# Editing a minibinder against a MORN repeat protein

The target is a MORN repeat protein from Bacillota.

Target sequence: MNYWAWGGKYVGRRSGDYLYSSDGNPLGVFYDDELYDFSGKYIGEIRNRNRIIVNKSHKNKRKSGRCKPCGKCGLSYCDYVGYAMLCGYEDFNLE

Starting binder: QSFLNQQLEIEKDKAAQLEQFQKALQKYGGKDDAAIDAFLKAMDDYDAEGGKNRERFERRTQRILNRYERRVKRRRARAAASQ

Here is the predicted structure of the unmutated complex.
């Protein structure tokens, strides 16, 4: 399944519980609809079927760290139109 | 490819309706999780049906917006009356 940021930028694809960038690099791990980096830091969540957004009230959430999986072949898609931002949220950023 | 063009139009339709809702949220200063969830569900349903019934999607989201505005106006009326 492919994911875009709330603002419309293509992020990457999910395989299993992991999210991979367009370059095939692992970006993080899903727990239900929440996304964490490999150190266990909350980095975003799904609020629409295929969009990732950051809930500001969740930024302090943590999980145990996990080992990165092996990378995959790259695959990229066109950006989408951005959605208007919701109060209490900010856009997903890979930096 | 025709699939990509169709999905791009669906995304534009969703973004346009969400913009109207966000303007109302900003205007009334309220965060209403139930209204937001209903709105996102309508967007998900429109996406899942392949964007086939845009008029129905627009009526559904307008109904959610109208309900939200009525709730906020009632809350403001009660707050004003209690001062």

All structures here are computed, and each change in binding reflects a model's assessment of the interface, not a measurement.

## Around the target's Y83, N48 and W6

Is predicted binding better after K14R and D44L, which replace a helix 1 lysine hydrogen-bonded to the target's Y83 and a helix 2 aspartate hydrogen-bonded to its N48?

No, it is far worse, and the model cannot place the mutant confidently. Leucine cannot supply aspartate's hydrogen bond, and arginine's broad tip may fit poorly against Y83.

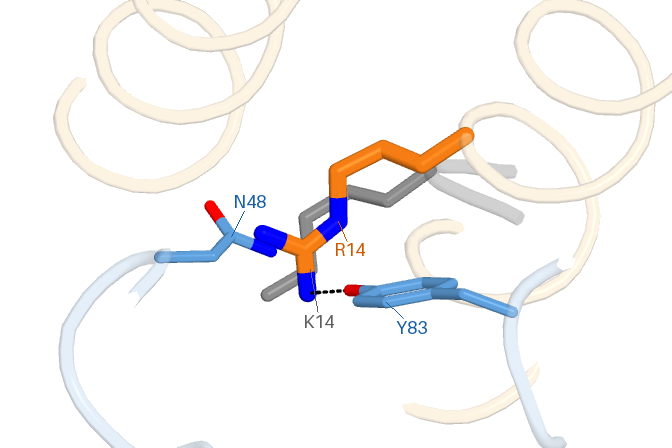
K14R beside the target's N48 and Y83, with the old side chain gray, the new one orange and target residues blue, as in all close-ups. The close-ups each come from a single predicted structure, whose polar contacts are dashed; the text follows the consensus of the predictions, so the two can differ.

The binder's L4 grazes the target's C78, and its M43 packs against Y83. Is predicted binding lower or higher after L4F and M43I?

Lower. F4 finds no lasting contact, and I43 only brushes the target's N48. The shorter, branched isoleucine probably lacks methionine's reach.

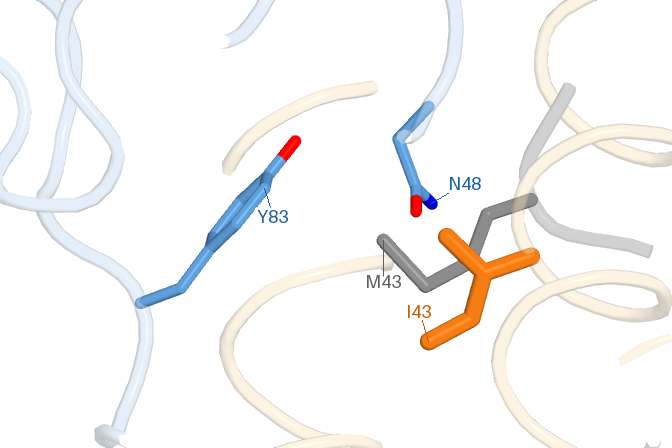
M43I with the target's N48 and Y83.

Is there any predicted benefit from Q7A and K31E, where the helix 1 glutamine rests on the target's Y80 and the loop lysine skims its C87?

No benefit, no harm. A7 nearly loses Y80, while E31 settles against C87. These changes may cancel, or both may matter little. The starting design remains the incumbent, the best so far.

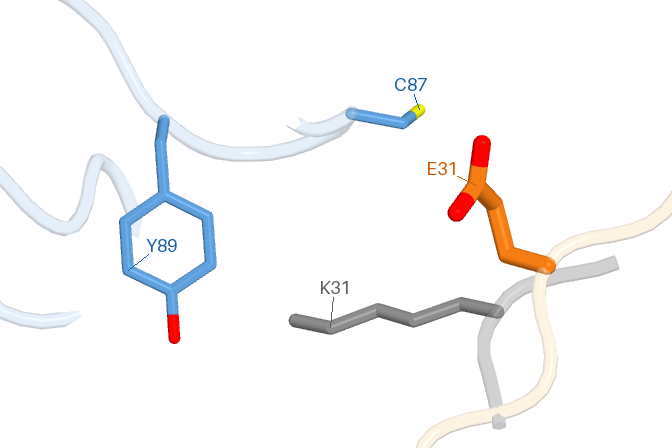
K31E with the target's C87 and Y89.

The binder's L18, on helix 1, lies against the target's W6 and Y83, and its L40, on helix 2, against W6 and R47. If L18S and L40F were the only differences from the incumbent, would predicted binding remain the same?

No, it would increase, and this mutant becomes the incumbent with both edits. S18 gives up W6, keeps Y83 and hydrogen-bonds to the target's A84 backbone. F40 retains leucine's partners and adds L86 and Y89.

Elsewhere, the binder's K14 now packs on the target's N48, and its F21 and Q22 on L86, although Q22 loses a hydrogen bond to the M85 backbone. The ring plausibly fills a largely hydrophobic patch while the small serine leaves it room, but the credit cannot be divided.

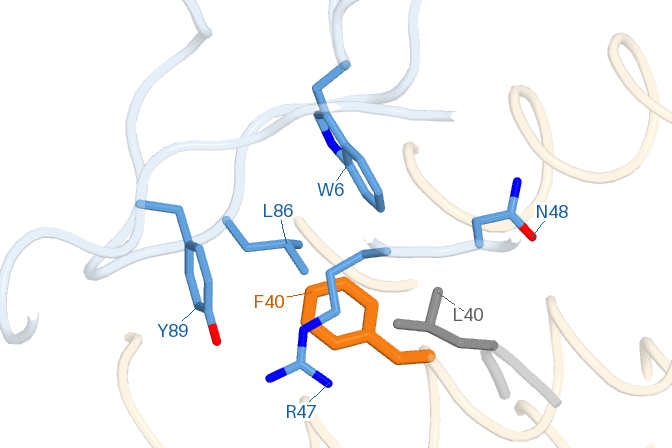
L40F among the target's W6, R47, N48, L86 and Y89.

## The target's arginines and tyrosines

The binder's E11 forms a salt bridge with the target's R51, hydrogen-bonds to Y83 and packs on Y80. Its I36, on helix 2, meets L86 and Y89. Would the mutant with E11Y and I36V be predicted to bind less well than the incumbent?

Yes, far less well, with no dependable pose. Tyrosine lacks the charge to pair with R51, and valine shortens a hydrophobic contact, so either could be responsible.

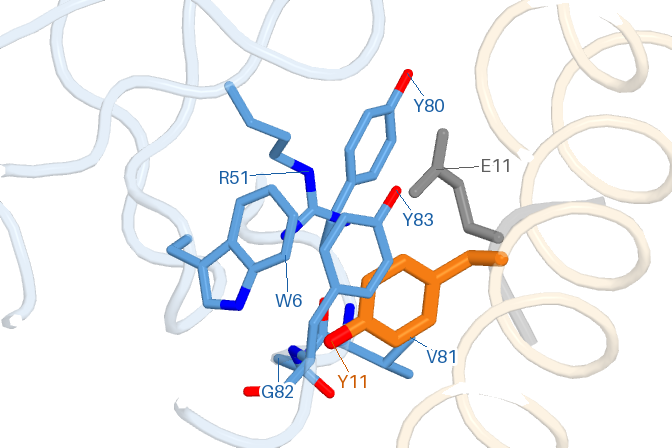
E11Y, laid onto the incumbent's pose, with the target's W6, R51, Y80, V81, G82 and Y83.

The binder's K14 now hydrogen-bonds to the target's N48 and Y83, and its D47, on helix 2, forms a salt bridge with R49. Could K14Y and D47W tighten the predicted hold?

No, the modelled hold is much looser and the placement uncertain. Rigid rings may crowd these polar sites, and the salt bridge is forfeited.

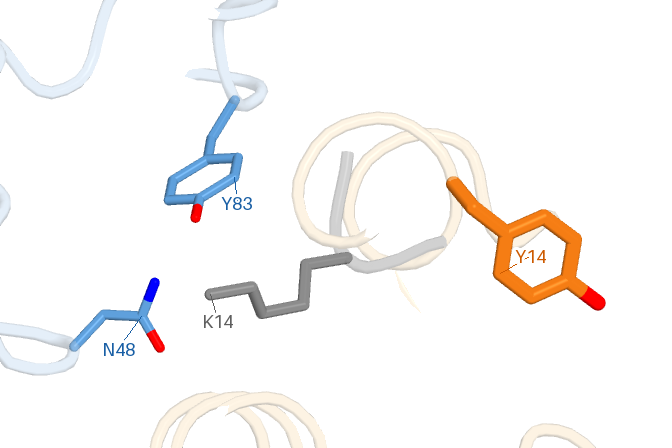
K14Y, laid onto the incumbent's pose, with the target's N48 and Y83.

## The target's L86 and its surroundings

Is predicted binding better after L8A and F40M, given that the binder's L8, on helix 1, covers the target's Y80 and its F40 spans W6, R47, L86 and Y89?

No, it is worse. A8 lets go of Y80, though the binder's Q7 picks it up. M40 reaches the same partners as phenylalanine, yet neighboring contacts lapse: the binder's Q22 with L86, I36 with Y89 and M43 with N48. A flexible chain may support this patch less well than a ring, or trimming L8 may account for the loss.

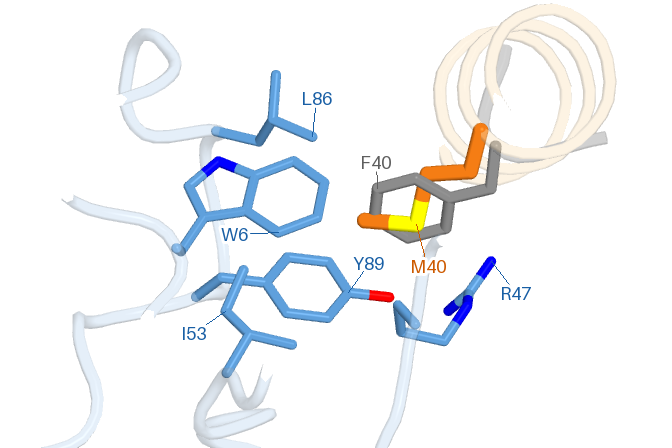
F40M among the target's W6, R47, I53, L86 and Y89.

The binder's Q22 lies along the target's A84 and L86, and its M43 against W6, N48 and Y83. Is predicted binding lower or higher after Q22K and M43Y?

Much lower, and no convincing complex emerges. Lysine brings a charge to nonpolar neighbors, while tyrosine, like isoleucine earlier, may lack the slender flexibility that suits position 43.

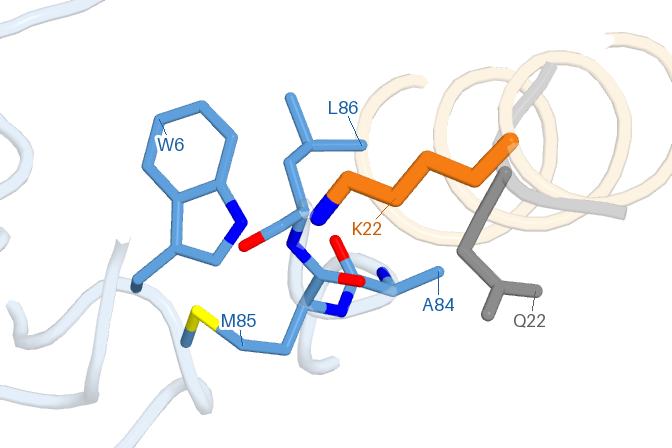
Q22K, laid onto the incumbent's pose, with the target's W6, A84, M85 and L86.

Is there any predicted benefit from G30N and F40Q, which replace a loop glycine just touching the target's C87 and the ring packed against W6, R47, L86 and Y89?

None. The pair is a large liability and leaves the pose unresolved. A polar amide probably substitutes poorly for the ring, and the loop may need glycine's backbone freedom.

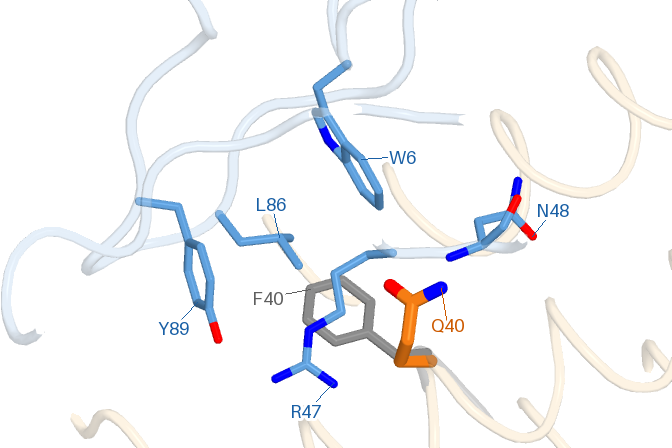
F40Q, laid onto the incumbent's pose, with the target's W6, R47, N48, L86 and Y89.

The binder's S18 touches the target's Y83 and hydrogen-bonds to the A84 backbone, while A34, on helix 2, has no regular partner. With only S18L and A34K changed, would predicted binding remain the same?

No, it would fall sharply. L18 returns to W6 and Y83 without the hydrogen bond, and K34 stays clear of the target. The binder's K14 loses N48 and F21 loses L86, while Q7 gains Y80 and D44 gains N48. This suggests that serine matters alongside F40, although an indirect effect of A34K is possible.

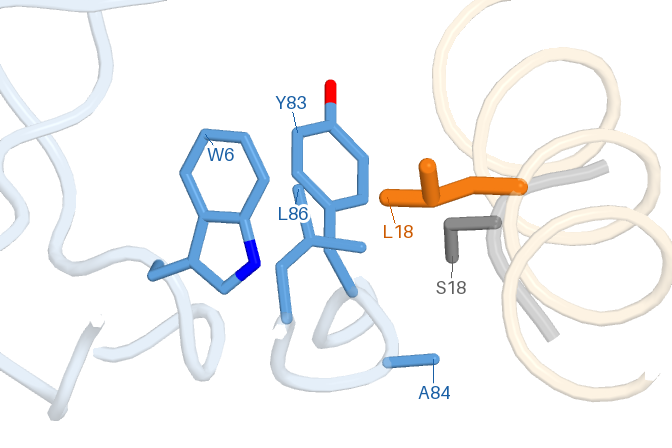
S18L with the target's W6, Y83, A84 and L86.

The binder's I36 and F40 share the target's L86 and Y89, with F40 also meeting W6 and R47. Would the mutant with I36L and F40Y be predicted to bind less well?

Yes, much less well, and its position is unreliable. Both edits are chemically mild, so this patch may have little room for a shifted branch or an added hydroxyl.

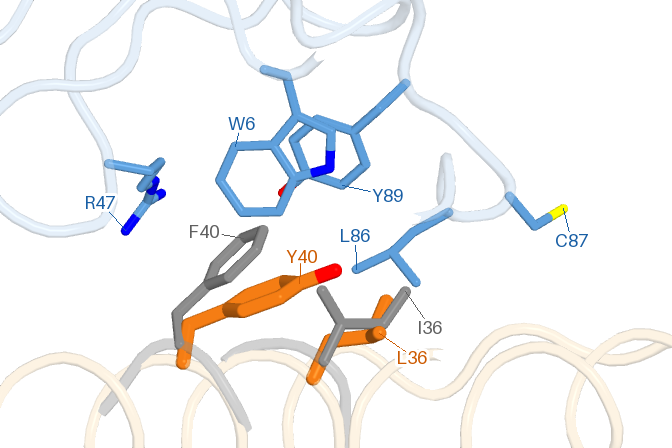
F40Y and I36L, laid onto the incumbent's pose, with the target's W6, R47, L86, C87 and Y89.

Could K12M and I36P tighten the predicted hold, where the helix 1 lysine grazes the target's V81 and the isoleucine rests on L86 and Y89?

No, it becomes far looser in the model. M12 still only grazes V81, while P36 loses Y89 and scarcely reaches L86. The binder's K31 leaves C87, and its D44 gains N48. Proline is the likelier cause, since it removes packing and can distort a helix.

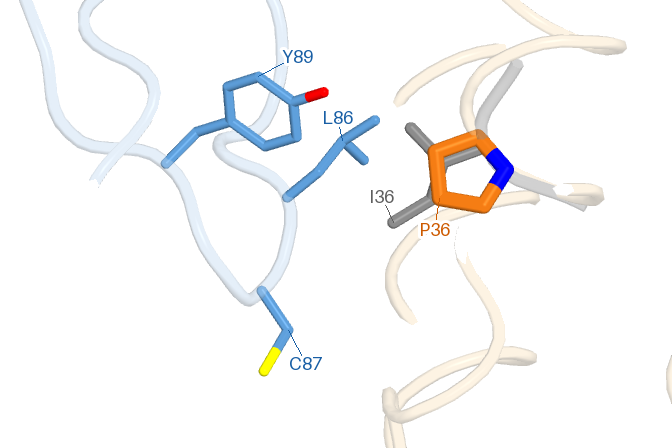
I36P with the target's L86, C87 and Y89.

## Along the binder's first helix

The binder's S18 hydrogen-bonds to the target's A84 backbone, and its D47 pairs with R49. Is predicted binding better after S18E and D47E?

No, it is far worse, without a trustworthy pose. Glutamate, like leucine, may be too large for position 18. D47E keeps the charge, but its extra length could misalign the salt bridge.

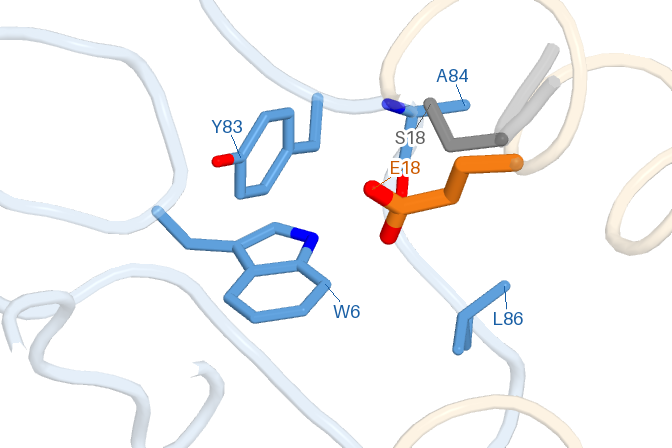
S18E, laid onto the incumbent's pose, with the target's W6, Y83, A84 and L86.

The binder's E11 engages the target's R51, Y80 and Y83, and its A15 sits against V81. Is predicted binding lower or higher after E11S and A15I?

Far lower, and the model settles on no clear arrangement. Serine lacks glutamate's charge and reach, and isoleucine may overfill the space beside V81.

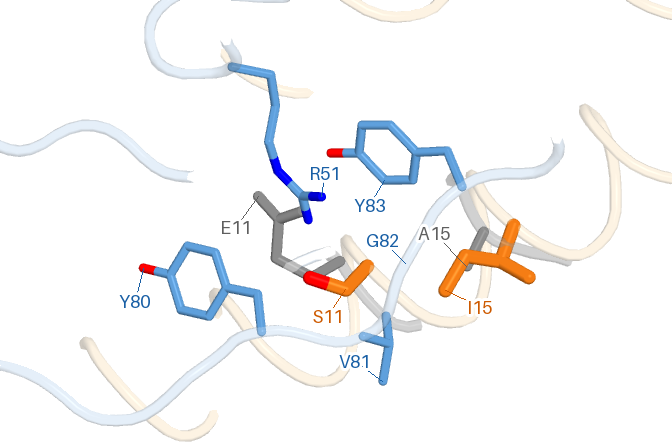
E11S and A15I, laid onto the incumbent's pose, with the target's R51, Y80, V81, G82 and Y83.

Is there any predicted benefit from F3P and L25E, at helix 1 positions that make no consistent contact with the target?

Yes, a predicted benefit, and both edits pass into the new incumbent. P3 remains off the interface, but E25 packs on the target's L86 and C87 and hydrogen-bonds to the C87 backbone. The binder's S18 adds packing on A84, and Q22 regains its bond to the M85 backbone. Meanwhile, K14 loses its bond to N48, and Q22 and I36 leave L86.

E25 probably helps by offering the loop's backbone a hydrogen-bond acceptor, which leucine cannot do, though its effect is not isolated from F3P.

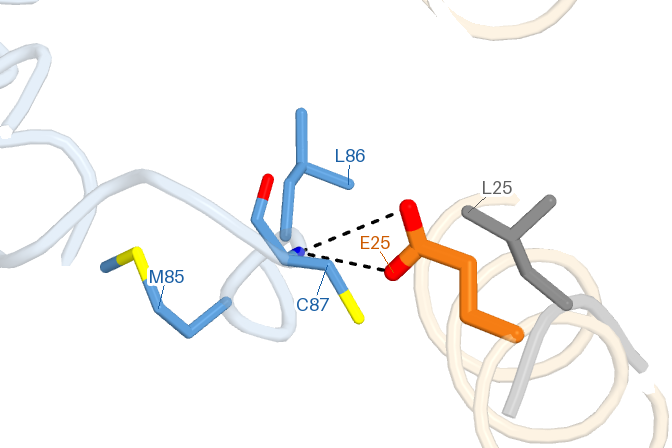
L25E with the target's M85, L86 and C87.

The binder's E11 pairs with the target's R51, and its E25 bonds to the C87 backbone. With only E11I and E25P changed, would predicted binding remain the same?

No, it would drop steeply, leaving the pose in doubt. Neither replacement can make those polar interactions, and proline may also bend helix 1.

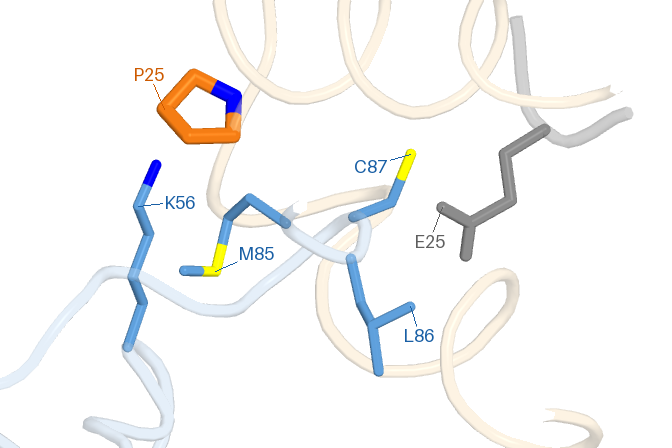
E25P, laid onto the incumbent's pose, with the target's K56, M85, L86 and C87.

The binder's K14 packs on and hydrogen-bonds to the target's Y83, and its F40 still spans W6, R47, L86 and Y89. Would the mutant with K14L and F40H be predicted to bind less well?

Yes, far less well, with no secure placement. Leucine cannot make lysine's hydrogen bond, and histidine's smaller, more polar ring probably fills the patch poorly.

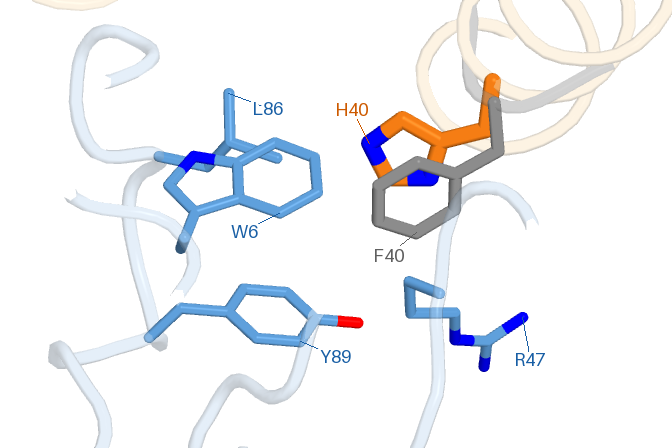
F40H, laid onto the incumbent's pose, with the target's W6, R47, L86 and Y89.

## The whole interface

The best design carries F3P, L18S, L25E and L40F. It is predicted to bind far better than the start, with a confidently modelled interface.

Final binder: QSPLNQQLEIEKDKAAQSEQFQKAEQKYGGKDDAAIDAFFKAMDDYDAEGGKNRERFERRTQRILNRYERRVKRRRARAAASQ

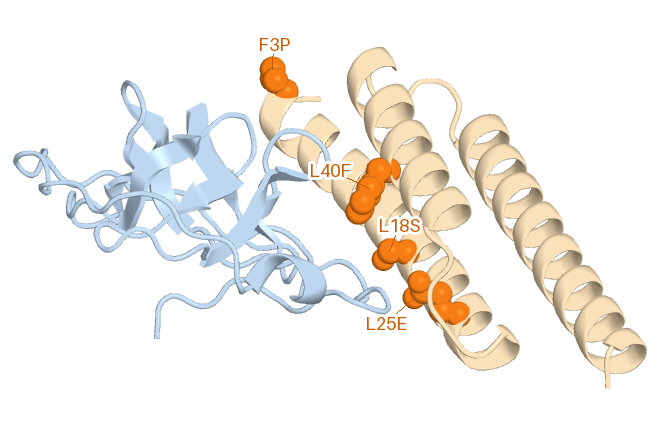
The final complex, with the target pale blue, the binder pale orange and side chains that differ from the start as orange spheres.

What does this target want from a binder? Every mutant pairs two edits, so preferences at individual positions are inferences.

The predictions favor phenylalanine at binder position 40, against the target's W6, R47, L86 and Y89, flanked by isoleucine at 36 and flexible methionine at 43. On helix 1, they favor leucine at 8 over the target's Y80, a small alanine at 15 beside V81, and phenylalanine at 21 on L86.

They also favor well-placed polar groups. The binder's E11 and D47 pair with the target's R51 and R49, and its E11 and K14 hydrogen-bond to Y83. Its small S18, together with Q22 and E25, bonds to the target's backbone at A84, M85 and C87.

The predictions argue against removing those charges, enlarging position 18, putting polar side chains at 40, or placing proline at contact positions 25 and 36. Even conservative swaps call for caution where the binder already fits closely.